Side-chain swaps in a nanobody against a SnoaL-like protein

The target is a bacterial SnoaL-like domain-containing protein, and the sequence used may be just one domain of it.

Target sequence: MEAVNKQLLRHVYGEISKGNVQPLLDSLADDVEWTIIGSTALSGTSRGKQEVIDKLLKPIRARLADGPIVFQPERFIAEGEYVVMQAKGRATALSGKPYNNTYCIVCRIVDGKVKEMIDYVDTELITTALGA

Starting nanobody: QVQLQESGGGLVQAGGSLRLSCAASGRTSTIFKMGWFRQAPGKEREFVATVFDGLDITVYADFVKGRFTLSRDNAKNMVYLQMNSLKPEDTAVYYCGASKSFAGYRKPSDYNYWGQGTQVTVSS

A model of the two together, with the target as the first chain:
């Protein structure tokens, strides 16, 4: 199960990097909870698929200039239902500033569906690159 | 537009073996997983096993307990279910399923395409 869960995340983020979010959306449980840490304008917990789309995915996409965030996974750690992905992101903000965040994403996957997701990221970069 | 065709069902005595085959045709490049479900009379279709494209990983239902082996011939878009040590409770129509999504695997709703089914009957 742990290997299948790691590959789900690898596939999802690989497709996001190509501009295809449908695998991500398909992977979310109906009752998913997705948190971005901190106190930035993008921080907080979205509950359910529609809220994730409206409060997380769309606001992030609206702040990017050239294309999706391209994720480069560096490490996957899995135990039980949990998978942690460490990754670098590459993107350009609307301001033209680089938005090359560092990600530690903690994900709980049950029966091949994402139930919980927490993005541990550089929140100062969110503010300085996406907020300005 | 993917078509799935099962074969290999039949009647077998308890303790016996059968090998089911599922052939996929059409736009098969969009398939991320293929697997088997079964349905006994009066029951819901239940998960048996699935293999994910590009992985050497197969997931089995708990009741399988090593008795069934799912394998894939990538060149032919075929999956095979080798069923050994068959029991009367394995009697069901076996359905091949395929999906355009990597996500999920235990529910029939996780699959986009289905074959017509092949009957497996295990006599005591």
């Amino acid at each position: 199960m742990e290997a299948v869960n790691k590959q789900l995340l690898r596939h999802v983020y690989g497709e996001i990097s190509k501009g295809n979010v449908q695998p991500l959306l398909d992977s979310l449980a109906d009752d998913v909870e997705w948190t971005i840490i901190g106190s930035t304008a993008l921080s907080g917990t979205s509950r359910g698929k529609q809220e994730v789309i409206d409060k997380l995915l769309k606001p992030i996409r609206a702040r990017l200039a050239d294309g999706p965030i391209v994720f480069q996974p560096e490490r996957f750690i899995a135990e039980g239902e949990y998978v942690v992905m460490q990754a670098k992101g590459r993107a350009t903000a609307l301001s033209g500033k680089p938005y090359n965040n560092t990600y530690c994403i903690v994900c709980r996957i049950v029966d091949g569906k994402v139930k919980e997701m927490i993005d541990y990221v550089d929140t100062e970069l969110i503010t300085t690159a996406l907020g300005a | 537009q993917v078509q799935l065709q099962e074969s290999g069902g039949g009647l077998v005595q308890a303790g016996g073996s059968l090998r089911l085959s599922c052939a996929a045709s059409g736009r098969t490049s969009t398939i991320f997983k293929m697997g088997w479900f079964r349905q006994a009379p009066g029951k819901e279709r239940e998960f048996v096993a699935t293999v994910f494209d590009g992985l050497d990983i197969t997931v089995y239902a708990d009741f399988v307990k090593g008795r069934f082996t799912l394998s894939r011939d990538n060149a032919k878009n075929m999956v095979y279910l080798q069923m050994n040590s068959l029991k009367p409770e394995d009697t069901a129509v076996y359905y091949c399923g395929a999906s355009k999504s990597f996500a999920g695997y235990r529910k029939p709703s996780d699959y986009n395409y289905w074959g017509q089914g092949t009957q497996v009957t295990v006599s005591s």

The site of interest on the target takes in the helix residues A3, V4, Q7, L8, H11, D26 and S27, the loop residues M1, D111 and G112, and the strand residue K113. Numbering runs sequentially along each chain and follows no antibody scheme.

All structures and binding outcomes here come from computation rather than measurement. Each round makes one or more swaps in the parent sequence, the best design so far, and is ranked against it. The starting nanobody has no reliably predicted position on the target.

1. What does F102P do in the nanobody's CDR3 loop? It is expected to hurt. Proline removes an aromatic ring and restricts the backbone, but neither version can be placed on the target with confidence, so no contact explains the drop. The parent sequence stays.

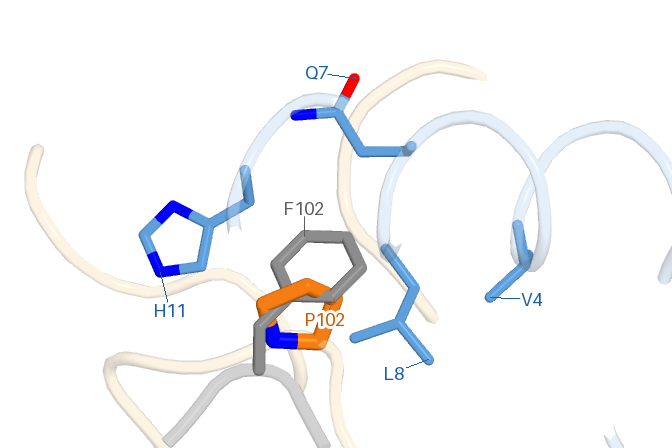
F102P near target V4, Q7, L8 and H11, with the old side chain in gray, the new one in orange and target residues in blue. Each close-up shows one of several predicted models, with close polar atoms joined by dashes; the text goes by what most predictions agree on, which may be fewer bonds.

2. How do L55Q and I57D in CDR2 fare together with G104Y in CDR3? The trio ranks worse and is dropped. Two hydrophobic side chains turn polar or charged, and a glycine gains a large ring. The binding mode remains uncertain, and no single swap can be blamed.

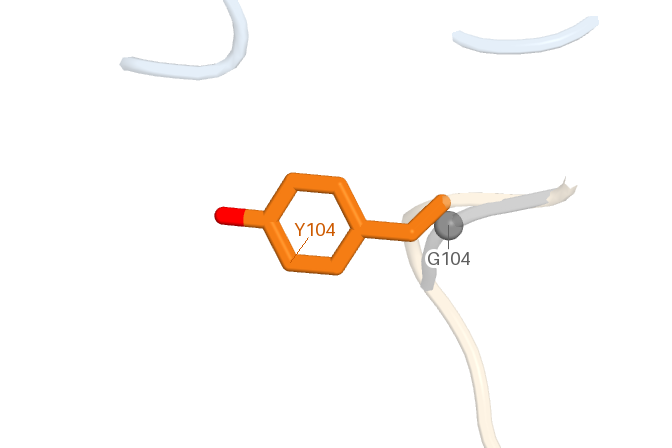
G104Y, with the old binder laid onto the new pose and no target residue near enough to draw.

3. What comes of pairing F52L in CDR2 with D110V in CDR3? Together they are expected to hurt, and neither is kept. The nanobody gives up an aromatic ring and a negative charge, with no dependable model of the complex to show which matters.

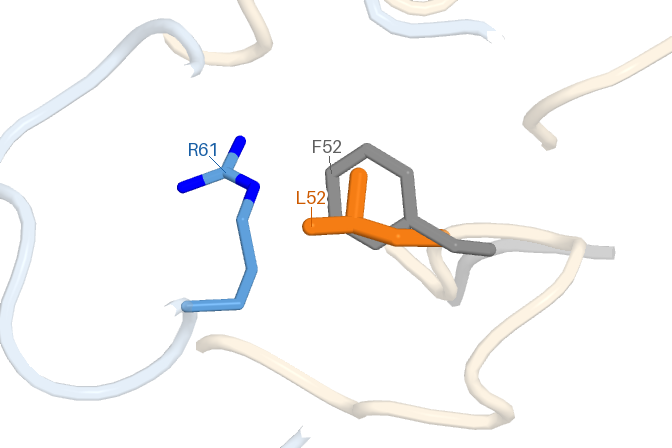
F52L near target R61, with the old binder laid onto the new pose.

4. What is the effect of Y105I in CDR3? The design ranks worse, leaving the parent sequence as it was. Isoleucine is hydrophobic but lacks tyrosine's ring and hydroxyl. The placement is too doubtful, before and after, to offer a reason.

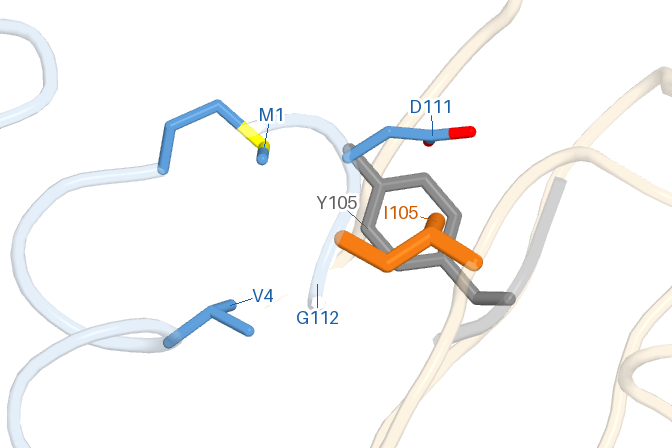
Y105I beside target M1, V4, D111 and G112.

5. Where do I57E in CDR2 and G104H in CDR3 leave the design? It ranks worse, and both are discarded. The swaps add an acid to one loop and bulk to the other, but how the nanobody meets the target is still unresolved.

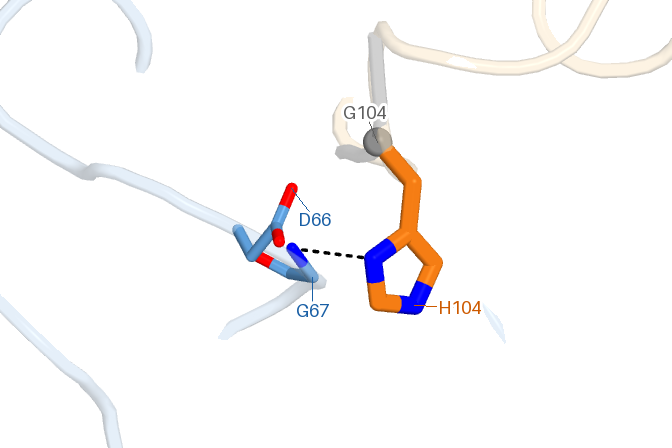
G104H near target D66 and G67, with the old binder superimposed on the new pose.

6. What happens with G54R in CDR2? This swap is expected to help, and it enters the parent sequence. The nanobody now has a credible position on the target, yet its R54 makes no consistent contact there. Contacts at this position do not explain the gain; replacing a flexible glycine may act indirectly, through the shape of the loop.

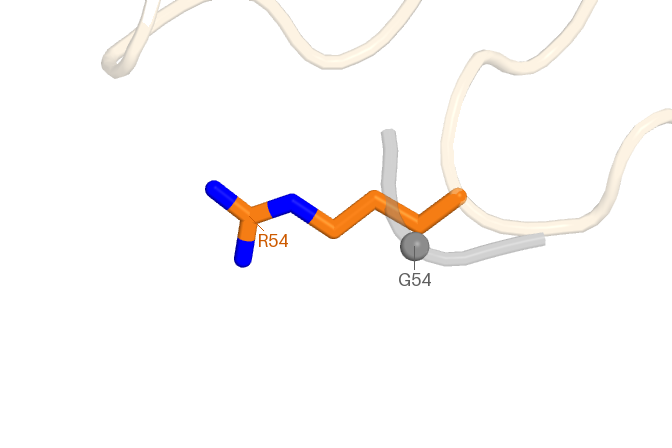
G54R, with no target residue close enough to be shown.

7. How does CDR3 respond to G104S? The variant ranks far worse and is set aside. In the parent sequence, G104 forms a backbone-to-backbone hydrogen bond with target G112, whereas the serine version has no trustworthy placement. Such a close approach between main chains may depend on glycine's small size or its unusual backbone angles.

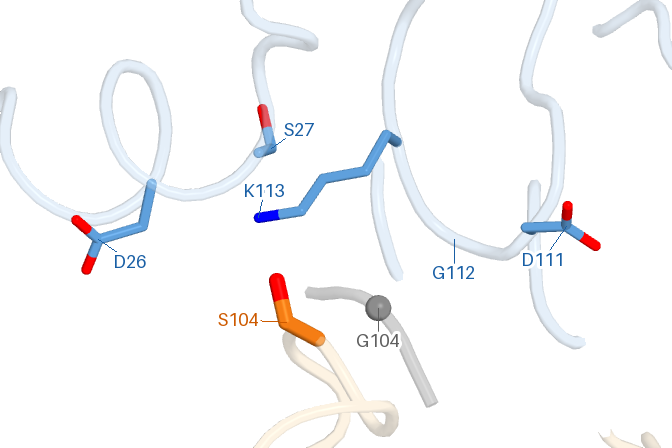
G104S among target D26, S27, D111, G112 and K113.

8. What does F52K do in CDR2? It is expected to hurt badly, so F52 stays. The phenylalanine rests against target V4, and with lysine the predicted complex becomes unreliable. A flexible, charged side chain is probably a poor partner for this nonpolar spot on the helix.

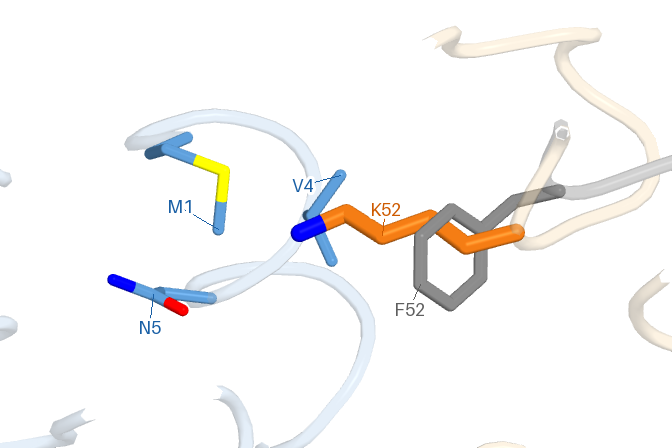
F52K near target M1, V4 and N5, with the variant laid onto the earlier design's pose.

9. What about F52R in CDR2 combined with Y105I and K107R in CDR3? This set ranks far worse and is not kept. Beforehand, nanobody F52 touches target V4, nanobody Y105 lies against target M1, D111 and G112, and nanobody K107 has no regular partner. Afterward, no binding mode is convincing. A charge at position 52 is a plausible cause given round 8, though the swaps are not separated here.

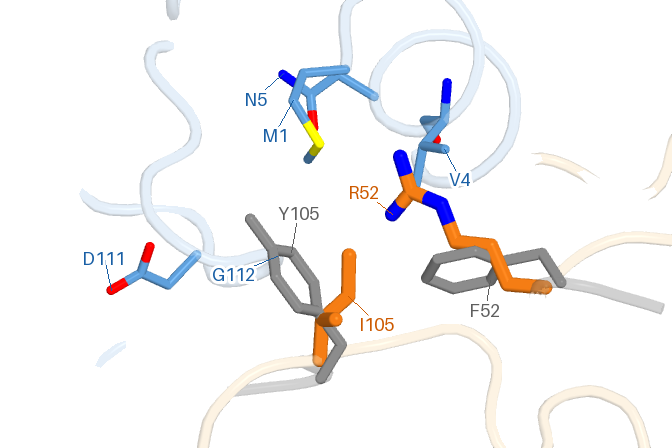
F52R and Y105I near target M1, V4, N5, D111 and G112, with the variant placed on the earlier design's pose.

10. How does V59Q in CDR2 compare with the parent sequence? It ranks far worse, and valine is retained. Nanobody V59 sits against target M1, while the glutamine version loses its well-defined placement. A longer, polar side chain may suit the methionine poorly, or it may disturb CDR2 itself.

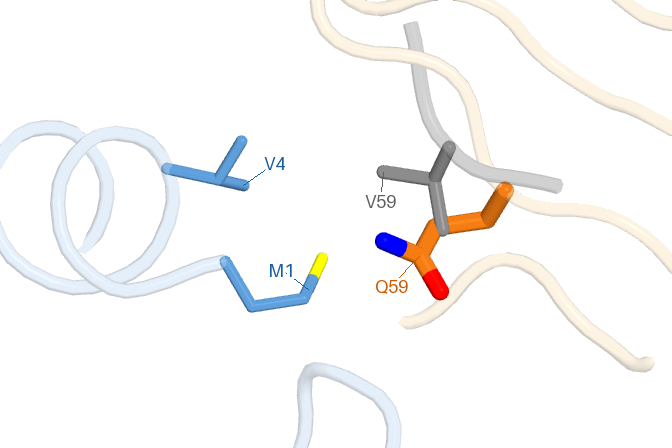
V59Q beside target M1 and V4.

11. What follows from L55V and I57V in CDR2? The pair is expected to help, and both are carried forward. Nanobody L55 touches target V4 and Q7, and V55 keeps these while adding target A3. Nanobody I57 touches target A3 and V4, and V57 keeps only V4. Elsewhere, nanobody Y105 gains a hydrogen bond to target D111, and nanobody A103 loses contact with target D26. Smaller hydrophobic side chains may let the loop settle against the helix, but neither swap can take the credit alone.

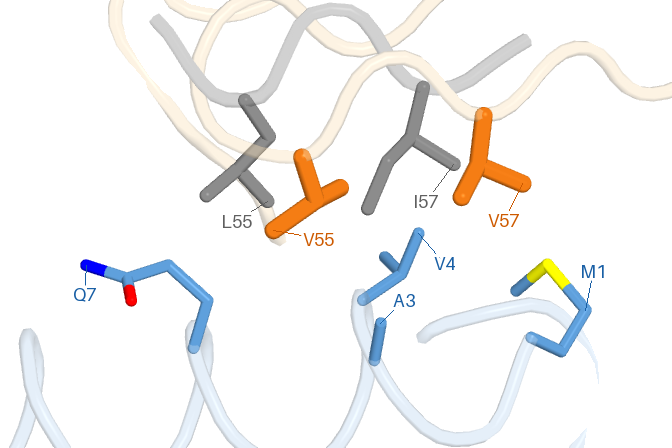
L55V and I57V with target M1, A3, V4 and Q7.

12. What does F102P do in CDR3 of the current parent sequence? Here it ranks better and is adopted. Proline meets the same target residues as phenylalanine, Q7, L8 and H11, and F32 in the nanobody's CDR1 gains contact with target Q7. The compact ring may stiffen CDR3 while leaving room for CDR1. The same swap ranks worse in round 1, so its value evidently depends on the CDR2 changes made since.

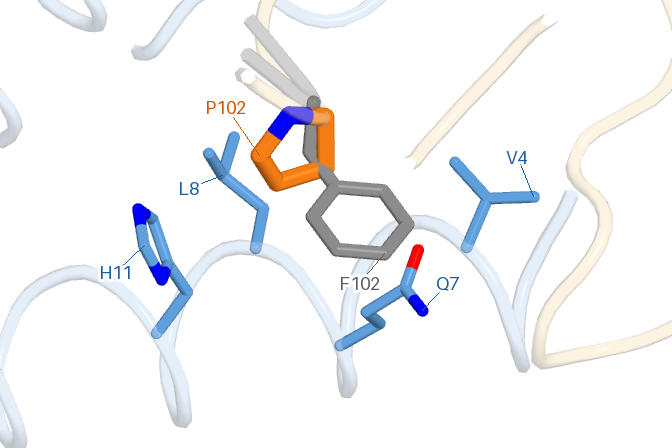
F102P against target V4, Q7, L8 and H11.

13. How does the design take D53L in CDR2 along with K100V and Y105I in CDR3? The combination is expected to help, and all three join the parent sequence. Nanobody position 53 has no stable target contact either way, and position 100 only grazes target H11 as lysine or valine. Nanobody I105 keeps tyrosine's packing with target M1 and D111, gives up the hydrogen bond to D111 and adds contact with target G112. Nanobody R106 loses its packing against target D111. These mixed changes do not clearly explain the gain, and Y105I, which ranks worse alone in round 4, cannot be singled out.

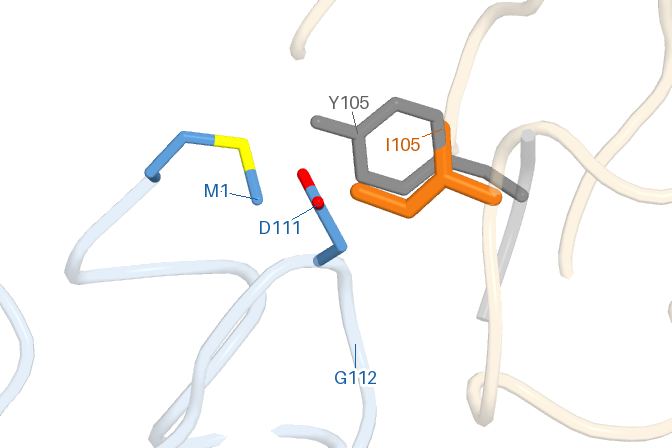
Y105I next to target M1, D111 and G112.

14. What happens when CDR3 receives both P102N and A103P? They are expected to hurt greatly, and both are rejected. In the parent sequence, P102 covers target Q7, L8 and H11, and A103 touches target S27. The variant cannot be positioned reliably. Moving the proline along by one residue may reshape the loop, while asparagine may be too polar for target L8.

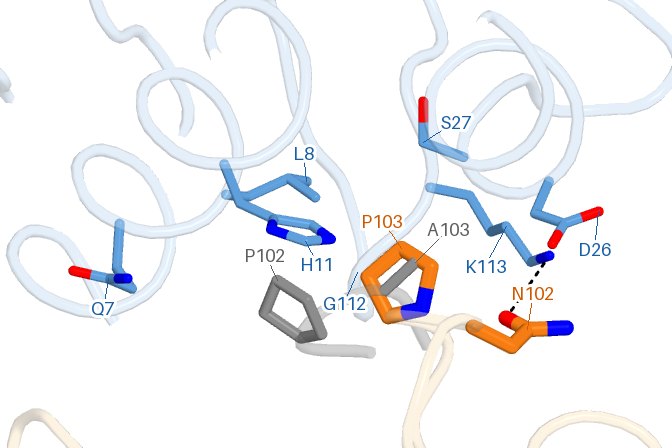
P102N and A103P near target Q7, L8, H11, D26 and S27.

15. What is the effect of P102T in CDR3? It ranks worse, so proline remains. Threonine still reaches target Q7, L8 and H11, but the salt bridge from nanobody D110 to target K113 disappears. This suggests that position 102 influences how the rest of the loop sits, beyond the surface it covers.

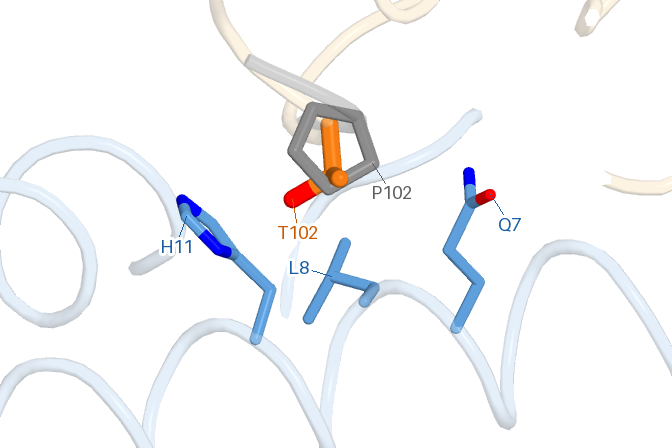
P102T beside target Q7, L8 and H11.

16. How does G104N fare in CDR3? The design ranks far worse, and glycine is kept. Asparagine preserves the backbone hydrogen bond with target G112, adds hydrogen bonds to target K113 and the backbone of target D26, and leans on K113. However, the nanobody shifts, its I105 leaves target M1, and its D110 loses the salt bridge to target K113. As with serine, making room for a side chain seems costly, and the new local bonds do not appear to compensate.

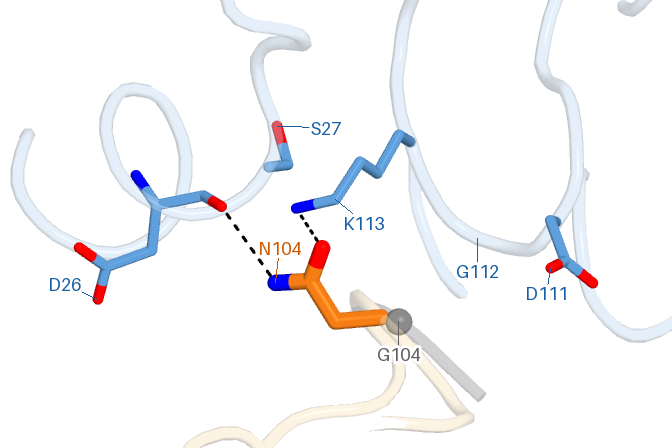
G104N among target D26, S27, D111, G112 and K113.

17. What does A103P do by itself in CDR3? It is expected to hurt, and the parent sequence is unchanged. Alanine touches only target S27, while proline also reaches target L8 and D26. Meanwhile, nanobody P102 loses contact with target Q7. Adjacent prolines may constrain the loop in a way that outweighs the extra packing.

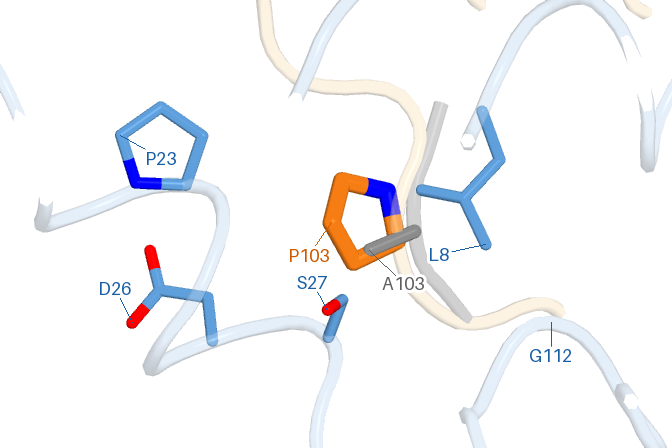
A103P with target L8, P23, D26, S27 and G112.

The best design overall is the one from round 13, carrying D53L, G54R, L55V, I57V, K100V, F102P and Y105I. It ranks far better than the start, and its interface is predicted with confidence.

Final nanobody: QVQLQESGGGLVQAGGSLRLSCAASGRTSTIFKMGWFRQAPGKEREFVATVFLRVDVTVYADFVKGRFTLSRDNAKNMVYLQMNSLKPEDTAVYYCGASVSPAGIRKPSDYNYWGQGTQVTVSS

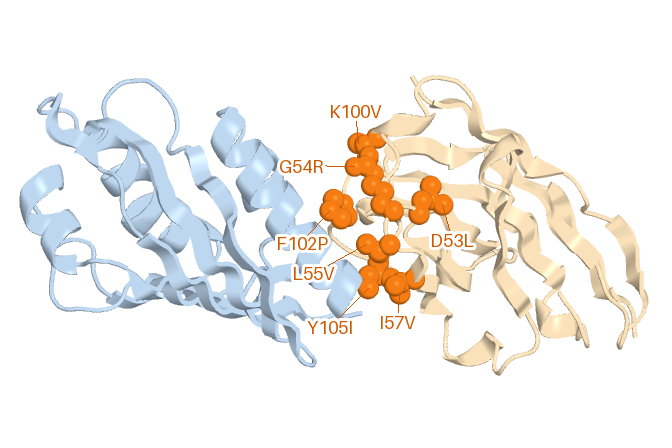
The whole final complex, with the target in pale blue, the binder in pale orange and the side chains that differ from the start as orange spheres.

Against this target, the predictions favor a largely hydrophobic surface facing the first helix. Nanobody F52, V55 and V57 gather around target V4, with V55 also reaching target A3 and Q7. Nanobody P102 covers target Q7, L8 and H11, and nanobody F32 joins it on Q7 and H11. That points to aromatic rings at 32 and 52, small branched side chains at 55 and 57, and, with this CDR2 in place, proline at 102.

Further along CDR3, the predictions favor a small alanine at 103 against target S27, and glycine at 104 for the backbone hydrogen bond with target G112. A hydrophobic side chain at 105 lies on target M1, D111 and G112. Complementary charges complete the interface, with salt bridges from nanobody R106 to target D111 and from nanobody D110 to target K113. Arginine at nanobody position 54 is also favored, despite lacking a steady partner.

In the nanobody, the predictions argue against a positive charge at 52, glutamine at 59, threonine at 102, proline at 103 and larger residues in place of glycine at 104. Extra contacts at one position are not expected to strengthen binding here when they come at the expense of the surrounding fit.